Engineer: The site on this bacterial helix-turn-helix domain-containing protein mixes aromatic and aliphatic side chains on its strands with polar and charged loops. How does a small helical binder cover the greasy part without stranding the polar groups around it?

Target: MEASRKAKPTRADIAAAARLKAAWAERARSLGITQEKLAHELGITQGAVSQYLNGKIPMNYRTLKVFAAALGIEDTDIRNDLPEQQFSSPASSDDAWDDIVGYSQAAGLGAGAEAAEYAETHSLKFKKTSLRRRGIYGRDLAVYYGKGDSMEPTIKDGDAILFDTSDTRVADGLLYVIQVDGMARPEYFVKRAMVLDTGVYFQSDNPQGDHHWRKPKPMVSKRHPITVVGRVHWIGGWAD

Starting binder: MSDEELRAEAAEQLRHNTAKVGFFLHMMGYDPTREEVRRLLGRFLADRARRGLSLRDYEMEDAVAFVVEELRRRAQ

Modelled complex:
């Protein structure tokens, strides 16, 4: 016997859907979210996503969390009366993560590595909601693995550094991935900006470490010009 | 805004994009000079122009893939 459809939506279900639909109307376009992308994340059809938004079918807790994460809001903004801890359903939770390509100067790569192949072996996952709360979801993010001790204690050797390659405006005191040119090959570093009346400089956080960065270096330089690659937003690593 | 200001903005954007492509190539194990990256990025943009595609709304991964393919052809 084929079971009838699930129980019809309650008044609470319909009210939650209305709040969700309002949040969708307010946020989806600016966040670059479509019903198709969310359907893929949930493992359902785009039509089913539309039915959730229109209150035609009730959301379970996992579905609610996926919608809330995608919109950068709290699930409790939509409703707080669903059981939350009893579901370890494997569906869509992995789709709430964003894979960010990681890069490392220390990872000696053979010539000819494909960009996609490199990305598959060195990416890190970040929760989409975390990126949205920081205001960087959908930006051109990358991960860079730091090398050396010039930024200790801020950045330890081997730490992962999440940065936005589309943000190249320099503000005082912020951290940047930079390219230094003027040698046979460009070199890349993570350094702290210092904005003075005389111009923009970059400096080490470690007065006892990296010997080429004992004093700030000017961004504008005939010998060793510096170009910003992107702004650092997050640093992570092993405790030891 | 003046034509001079537009040219200055475009030149600055090209410099930043050259550094971004150079960063990705370096991390992938390629070792091109800054000028080589700029030249190859220029070829990528010329190819997009011939195909009627945007010179601003491209994925950095597409630019890198194009430049990697060009570098591989030279190594043969």
């Amino acid at each position: 016997m084929e079971a009838s459809r699930k129980a019809k939506p309650t008044r609470a279900d319909i009210a939650a859907a209305a709040r969700l639909k309002a949040a969708w109307a307010e946020r989806a376009r600016s966040l670059g979210i479509t019903q198709e992308k969310l359907a893929h994340e949930l493992g359902i059809t785009q039509g089913a996503v539309s039915q959730y938004l229109n209150g035609k079918i009730p959301m379970n807790y996992r579905t609610l969390k996926v919608f809330a994460a995608a919109l950068g809001i709290e699930d409790t903004d939509i409703r707080n009366d669903l059981p939350e801890q009893q579901f370890s359903s494997p569906a869509s939770s992995d789709d709430a993560w964003d894979d960010i390509v990681g890069y490392s100067q220390a990872a000696g790569l053979g010539a000819g590595a494909e960009a996609a192949e490199y990305a598959e072996t060195h990416s890190l996952k970040f929760k989409k909601t975390s990126l949205r709360r920081r205001g960087i979801y959908g930006r051109d993010l990358a991960v860079y693995y730091g090398k050396g001790d010039s930024m200790e204690p801020t950045i330890k050797d081997g730490d992962a550094i999440l940065f936005d390659t589309s943000d190249t405006r320099v503000a005082d005191g912020l951290l940047y991935v930079i390219q230094v040119d003027g040698m046979a090959r460009p070199e890349y570093f993570v350094k702290r900006a210092m904005v003075l009346d005389t111009g923009v400089y970059f400096q080490s956080d470690n007065p006892q470490g990296d010997h080429h960065w004992r004093k700030p270096k000017p961004m504008v330089s005939k010998r060793h010009p510096i170009t910003v690659v992107g702004r650092v937003h997050w640093i992570g690593g092993w405790a030891d | 805004m003046s034509d001079e200001e537009l040219r200055a903005e475009a030149a600055e954007q090209l410099r930043h994009n050259t550094a971004k492509v150079g960063f990705f190539l370096h991390m992938m194990g390629y070792d091109p000079t800054r000028e080589e990256v700029r030249r190859l990025l220029g070829r990528f943009l010329a190819d997009r122009a011939r195909r009627g595609l945007s010179l601003r709304d491209y994925e950095m991964e597409d630019a890198v893939a194009f430049v990697v393919e060009e570098l591989r052809r030279r190594a043969q």

Analyst: All the structures here are models, and every binding outcome is a prediction drawn from them. The starting binder lays helix 1 across the site, with its Phe23 against the target's Tyr144, Phe163, Val177, Tyr188 and Val229. Each trial is compared with the parent, the best design so far. Mutations are always in the binder, and residues numbered above 100 belong to the target.

Engineer: What does Glu59Arg do, in the loop before helix 3?

Analyst: It gives a better predicted binder and becomes the parent. Neither side chain holds a steady target contact, so the contacts at this position don't explain the gain. The pose shifts: His26 and Met28 gain hydrogen bonds to Gln105 and Leu109, respectively, while Tyr30 loses its bond to Gly112.

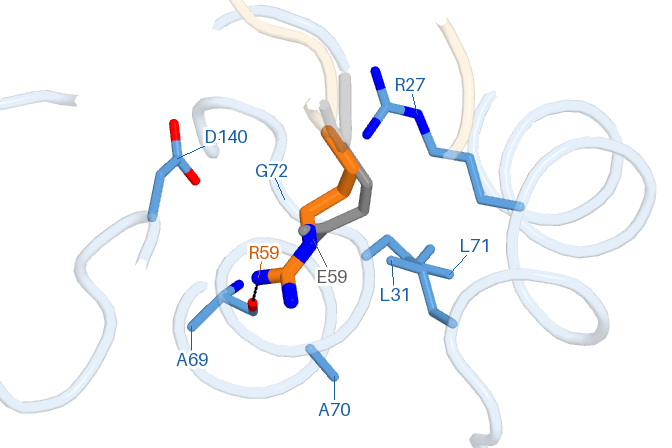
Glu59Arg near the target's Arg27, Leu31 and Asp140, with the old side chain gray, the new one orange and target residues blue. Throughout, dashed lines are the polar contacts of just the one model drawn; the text goes by what most predictions agree on, which may be fewer bonds.

Engineer: And Met27Gln in helix 1, with Asp31Asn in the following loop?

Analyst: The predicted effect is positive, and both carry forward. Gln27 lies against Tyr103 and Tyr144 as methionine did, though without the backbone bond to Gln105. Asn31 gives up aspartate's contacts with Arg185, including a salt bridge, and hydrogen-bonds to the Pro186 backbone. That charge pair appears dispensable, but neither mutation can take the credit alone.

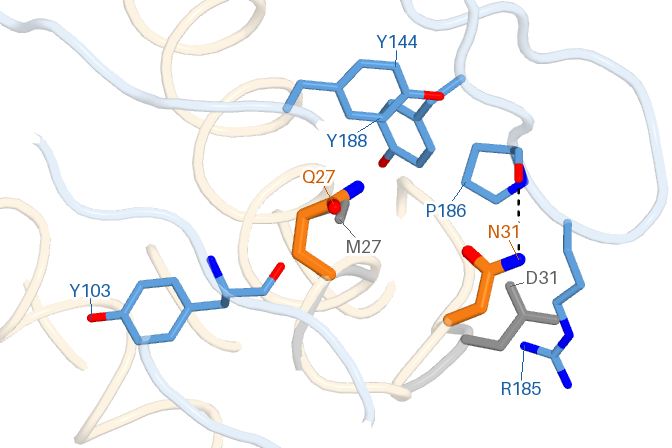
Met27Gln and Asp31Asn with the target's Tyr103, Tyr144, Arg185 and Pro186.

Engineer: How about Gln27Ile, plus Asp62Ile in helix 3?

Analyst: Predicted binding is about the same, so the parent stays. Ile27 rests on the same tyrosines and recovers the Gln105 backbone bond, while Asn31 loses its bond to Pro186. Position 62 has no stable contact either way. The tyrosines seem to accept both polar and nonpolar neighbors.

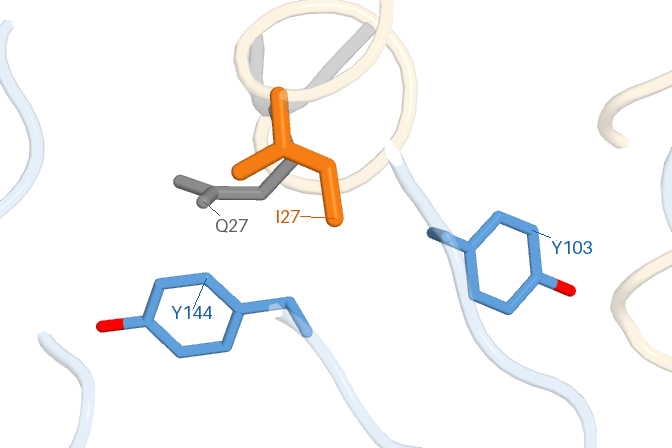
Gln27Ile beside the target's Tyr103 and Tyr144.

Engineer: What comes of His16Thr in helix 1 and Glu61Ala in helix 3?

Analyst: A poorer predicted binder, which is set aside. His16 only grazes Thr168, Thr227 and Val228, and threonine loses even that. Neither residue at 61 engages the target. Both replacements favor helices differently from the originals, but the contacts themselves offer little explanation.

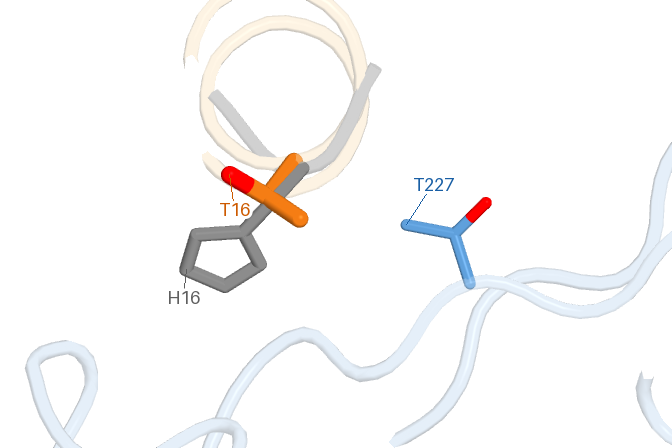
His16Thr near the target's Thr227.

Engineer: Suppose Arg34Thr, in helix 2, comes with Glu61Arg.

Analyst: The predicted effect is positive, making this the new parent. Thr34 replaces arginine's salt bridge to Asp181 with a hydrogen bond, so a short hydroxyl side chain apparently suffices there. Arg61 just reaches Tyr103, and the binder's Phe24 picks up Phe163. Either mutation could be responsible.

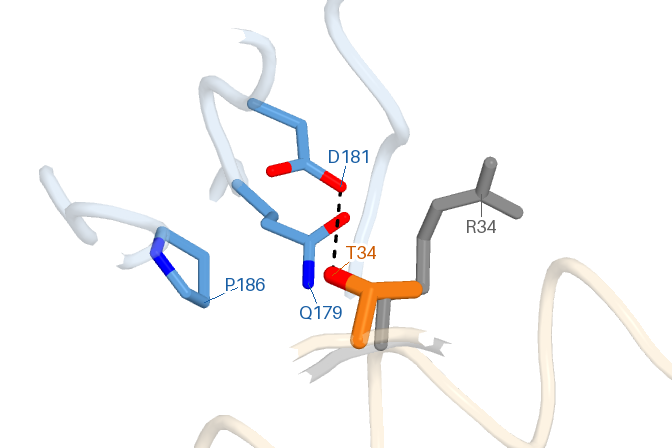
Arg34Thr with the target's Gln179, Asp181 and Pro186.

Engineer: What about Met28Leu, at the end of helix 1, with Asp62Glu?

Analyst: That is a better predicted binder, and both are kept. Leu28 retains methionine's packing against Tyr103 but lets go of Ala119. Glu62 stays off the target, like the aspartate. Elsewhere, Arg59 now lies against Asp140 and hydrogen-bonds to the Gly138 backbone, and Asn31 moves from Pro186 to Arg185. The gain may come from this resettling.

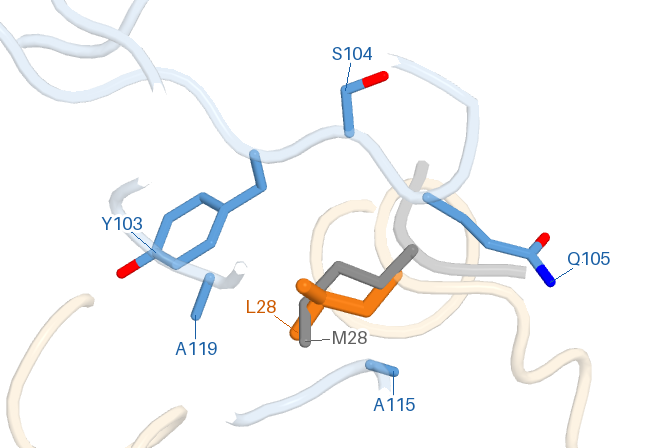
Met28Leu with the target's Tyr103, Gln105, Ala115 and Ala119.

Engineer: How do Lys20Arg in helix 1 and Arg72Asp in helix 3 fare?

Analyst: The predicted effect is strongly negative, so the parent stands. Lys20 hydrogen-bonds to the Thr165 backbone and presses against Thr165 and Val229. Arginine does all that and adds a bond to the Val229 backbone. Asp72, however, loses Arg72's packing and backbone hydrogen bond at Ala116, and Arg59 and Met60 lose their packing against Asp140. The blame cannot be divided.

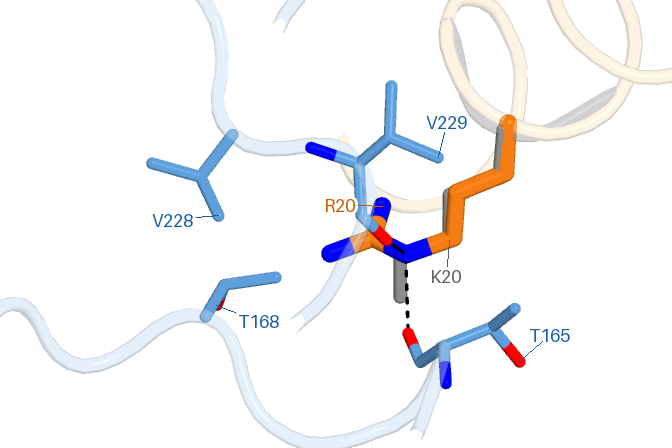
Lys20Arg with the target's Thr165, Thr168 and Val229.

Engineer: And Met60Ile alone, at the start of helix 3?

Analyst: The predicted effect is neutral, and methionine stays. Ile60 keeps the packing and hydrogen bond with Asp140 but no longer reaches Thr165. Arg72 also leaves Ala116 as the pose shifts, which suggests that this contact is not essential by itself.

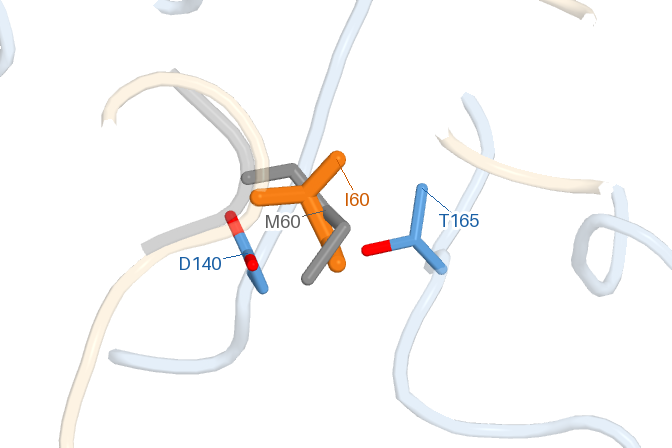
Met60Ile beside the target's Asp140 and Thr165.

Engineer: What happens with Val68Ile and Arg72Met, both in helix 3?

Analyst: They make a poorer predicted binder and are dropped. Val68 has no lasting contact, and both new residues merely brush Gly112. Methionine cannot supply arginine's side-chain hydrogen bond to Ala116. The binder also loses its Glu36 salt bridge to Arg185 and its Arg59 bond to Gly138, so the cost may be spread out.

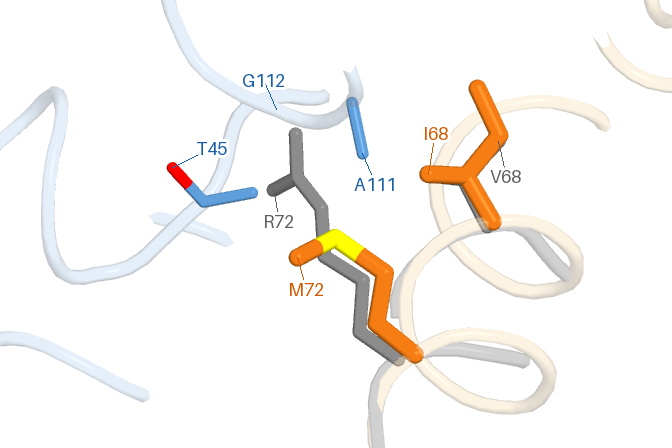
Val68Ile and Arg72Met near the target's Thr45, Ala111 and Gly112.

Engineer: Take Ala19Gln in helix 1, with Arg61Ser.

Analyst: The predicted effect is sharply negative, and neither is kept. Ala19 fits against Gln179 and Thr227. Glutamine hydrogen-bonds to both and reaches Val229, but Lys20 loses its Thr165 bond and Val229 packing, and Phe24 leaves Phe163. The larger residue may push helix 1 out of position. Ser61 retains only a faint touch on Tyr103, giving up arginine's slight contacts with Val101 and Glu120, and could contribute too.

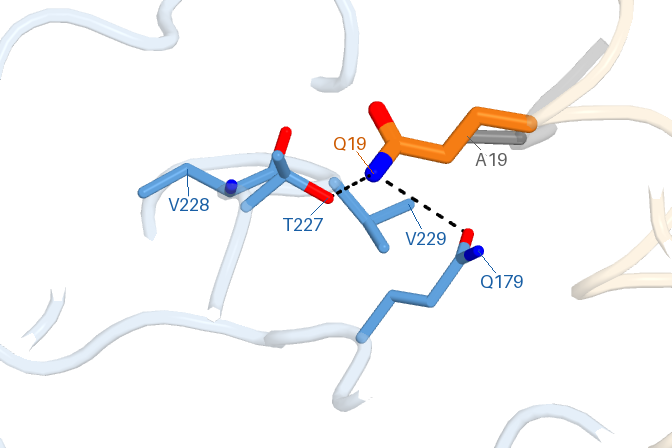
Ala19Gln with the target's Gln179, Thr227 and Val229.

Engineer: How about Leu28Ala with Arg61Lys?

Analyst: This is a poorer predicted binder, so the parent is unchanged. Ala28 loses leucine's contact with Tyr103 and only skims Ala116. Lys61 forms a salt bridge with Glu120, which arginine hardly touches. Plausibly, an exposed charge pair cannot make up for lost hydrophobic packing.

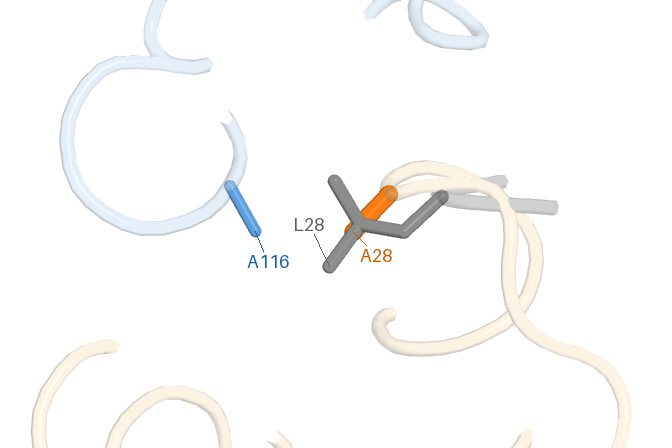
Leu28Ala near the target's Ala116.

Engineer: What does Lys20Tyr do alongside Arg59Gln?

Analyst: The pair gives a far poorer predicted binder and is discarded. Tyr20 still lies against Thr165, but lacks lysine's backbone bond there and its reach to Val229. Gln59 loses both Gly138 and Asp140. Each mutation removes a positive charge and a hydrogen bond to the target's backbone, so either may matter.

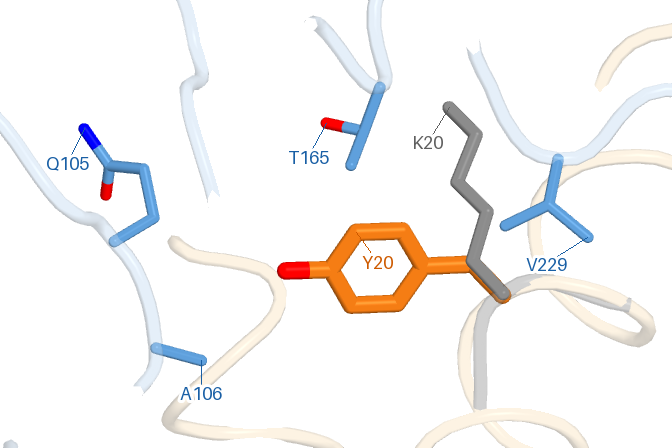
Lys20Tyr with the target's Gln105, Thr165 and Val229.

Engineer: And Lys20Arg with Tyr58Ile, in the loop before helix 3?

Analyst: The predicted effect is heavily negative, and the parent remains. Arg20 again keeps lysine's contacts and adds the Val229 bond, while Ile58 grazes Asp140 just as tyrosine does. Arg59's bond to Gly138 and Arg72's hold on Ala116 disappear. With two different partners giving the same result, Arg20 is suspect, though it is not isolated.

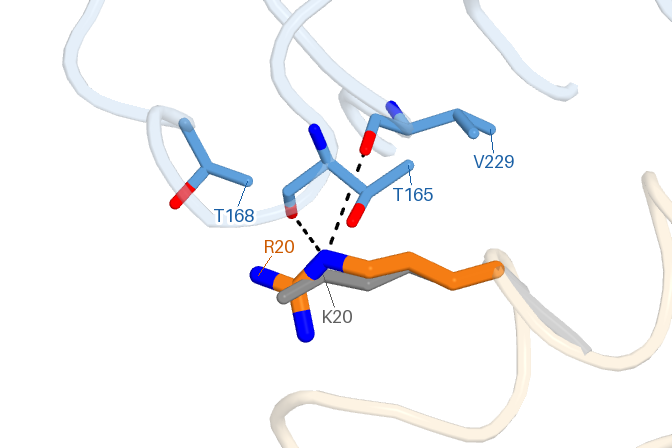
Lys20Arg among the target's Thr165, Thr168 and Val229.

Engineer: What about Phe24Met and Leu28Tyr, a turn apart on helix 1?

Analyst: They produce a much poorer predicted binder and are not retained. Phe24 spans Tyr103, Ala142, Phe163 and Thr165, whereas methionine reaches only Tyr103 and Phe163. Tyr28 keeps leucine's Tyr103 contact and adds Ala115, but the pose moves and Arg59 comes away. A flexible chain may fill the space at 24 less well than a flat ring, or tyrosine may crowd position 28.

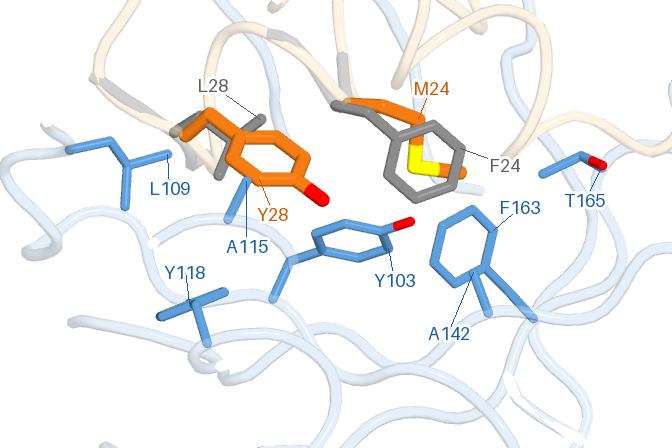
Phe24Met and Leu28Tyr with the target's Tyr103, Ala115, Ala142, Phe163 and Thr165.

Engineer: How does Phe23Ile in helix 1 fare with Arg72Met?

Analyst: The predicted effect is strongly negative, so both are dropped. Ile23 keeps packing against Tyr144 and Tyr188 but loses Phe163, Val177 and Val229, along with the hydrogen bond to Tyr188. Met72 leaves the target altogether. Arg72Met cost less when paired with Val68Ile, so an underfilled hydrophobic pocket at 23 is the likelier main cause.

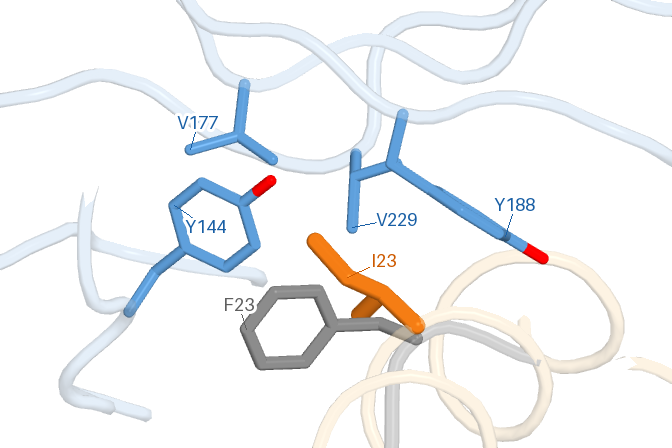
Phe23Ile with the target's Tyr144, Val177, Tyr188 and Val229.

Engineer: And Lys20Glu together with Phe24Leu?

Analyst: A far poorer predicted binder results, and the parent holds. Glu20 still hydrogen-bonds to Thr165, but a carboxylate cannot donate to a backbone carbonyl as lysine can, and the Val229 contact is gone. Leu24 keeps only Tyr103 from phenylalanine's partners. Both losses could contribute.

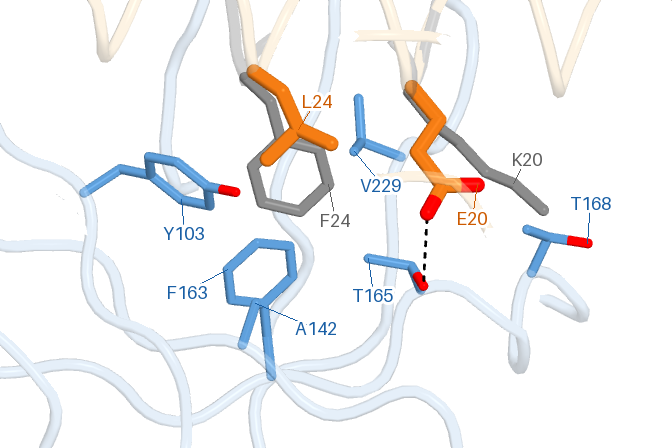
Lys20Glu and Phe24Leu with the target's Tyr103, Ala142, Phe163, Thr165 and Val229.

Engineer: What follows from Thr34His with Arg72Leu?

Analyst: The predicted effect is steeply negative, and neither carries forward. In the parent, Thr34 hydrogen-bonds to both Gln179 and Asp181. Histidine keeps the first bond but only rests against Asp181. Leu72 trades the Ala116 bond for packing on Ala113 and Glu114, and Asn31 and Glu36 both release Arg185. Weakening this polar network is a possible cause.

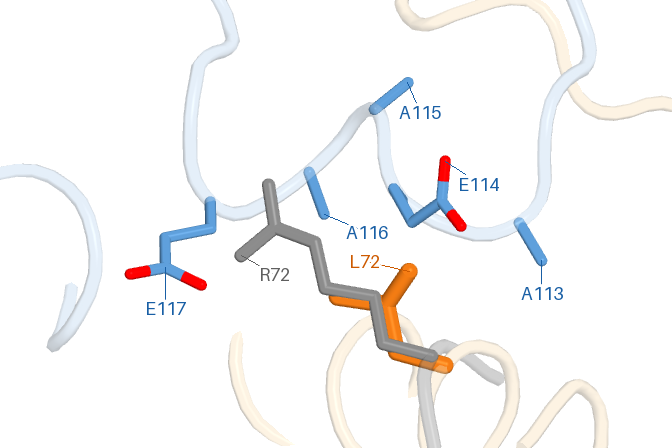
Arg72Leu beside the target's Ala113, Glu114 and Ala116.

Engineer: And Lys20His on its own?

Analyst: It is a much poorer predicted binder, so lysine stays. His20 still packs against Thr165 and Val229, but the Thr165 backbone bond is lost, and Arg59 and Met60 lose their packing against Asp140. Here position 20 alone is responsible. Since the arginine variants keep that bond and also fare badly, I infer that lysine's slender shape matters along with its charged tip.

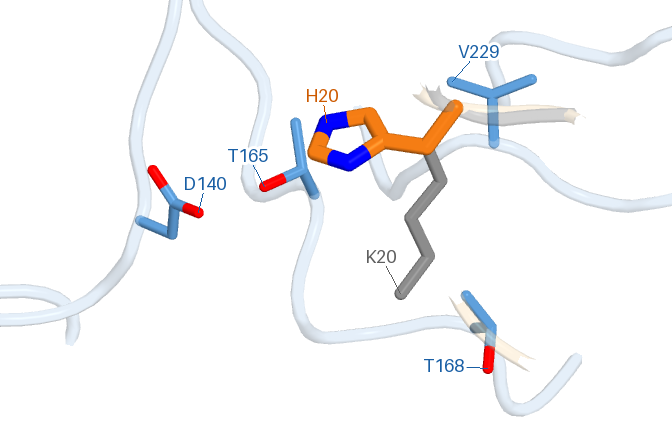
Lys20His with the target's Asp140, Thr165 and Val229.

Engineer: Which design is best overall?

Analyst: The one carrying Met27Gln, Met28Leu, Asp31Asn, Arg34Thr, Glu59Arg, Glu61Arg and Asp62Glu. It is a far better predicted binder than the start, and its interface is modeled with confidence.

Final binder: MSDEELRAEAAEQLRHNTAKVGFFLHQLGYNPTTEEVRRLLGRFLADRARRGLSLRDYRMREAVAFVVEELRRRAQ

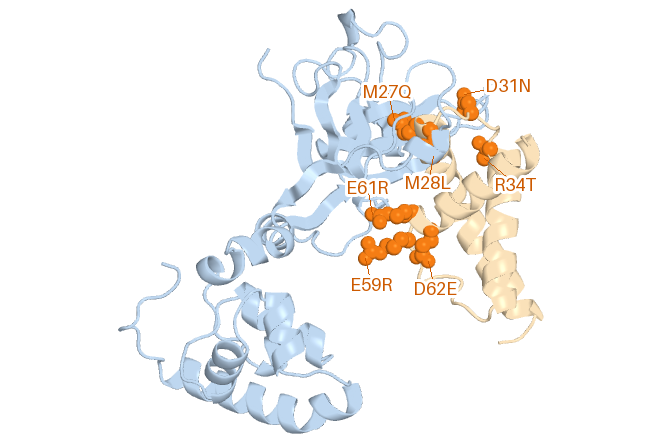
The whole final complex, with the target pale blue, the binder pale orange and the side chains that differ from the start as orange spheres.

Engineer: So what does this target want from a binder?

Analyst: The predictions favor a helix with phenylalanines at 23 and 24 covering the hydrophobic strands around Tyr144 and Phe163, and lysine at 20 reaching the Thr165 backbone. Beside them, they favor a small residue at 19 and a medium-sized hydrophobe at 28 against Tyr103, while 27 and 60 allow some variety. At the rim, they favor neutral hydrogen-bonding residues at 31 and 34, and arginine at 59 by Gly138 and Asp140 and, less certainly, at 72 by Ala116. Most of these preferences rest on paired mutations, with Lys20 the most directly supported. The predictions argue against replacing that lysine, shrinking the aromatic core, or adding a hydrogen bond or salt bridge at the expense of existing packing.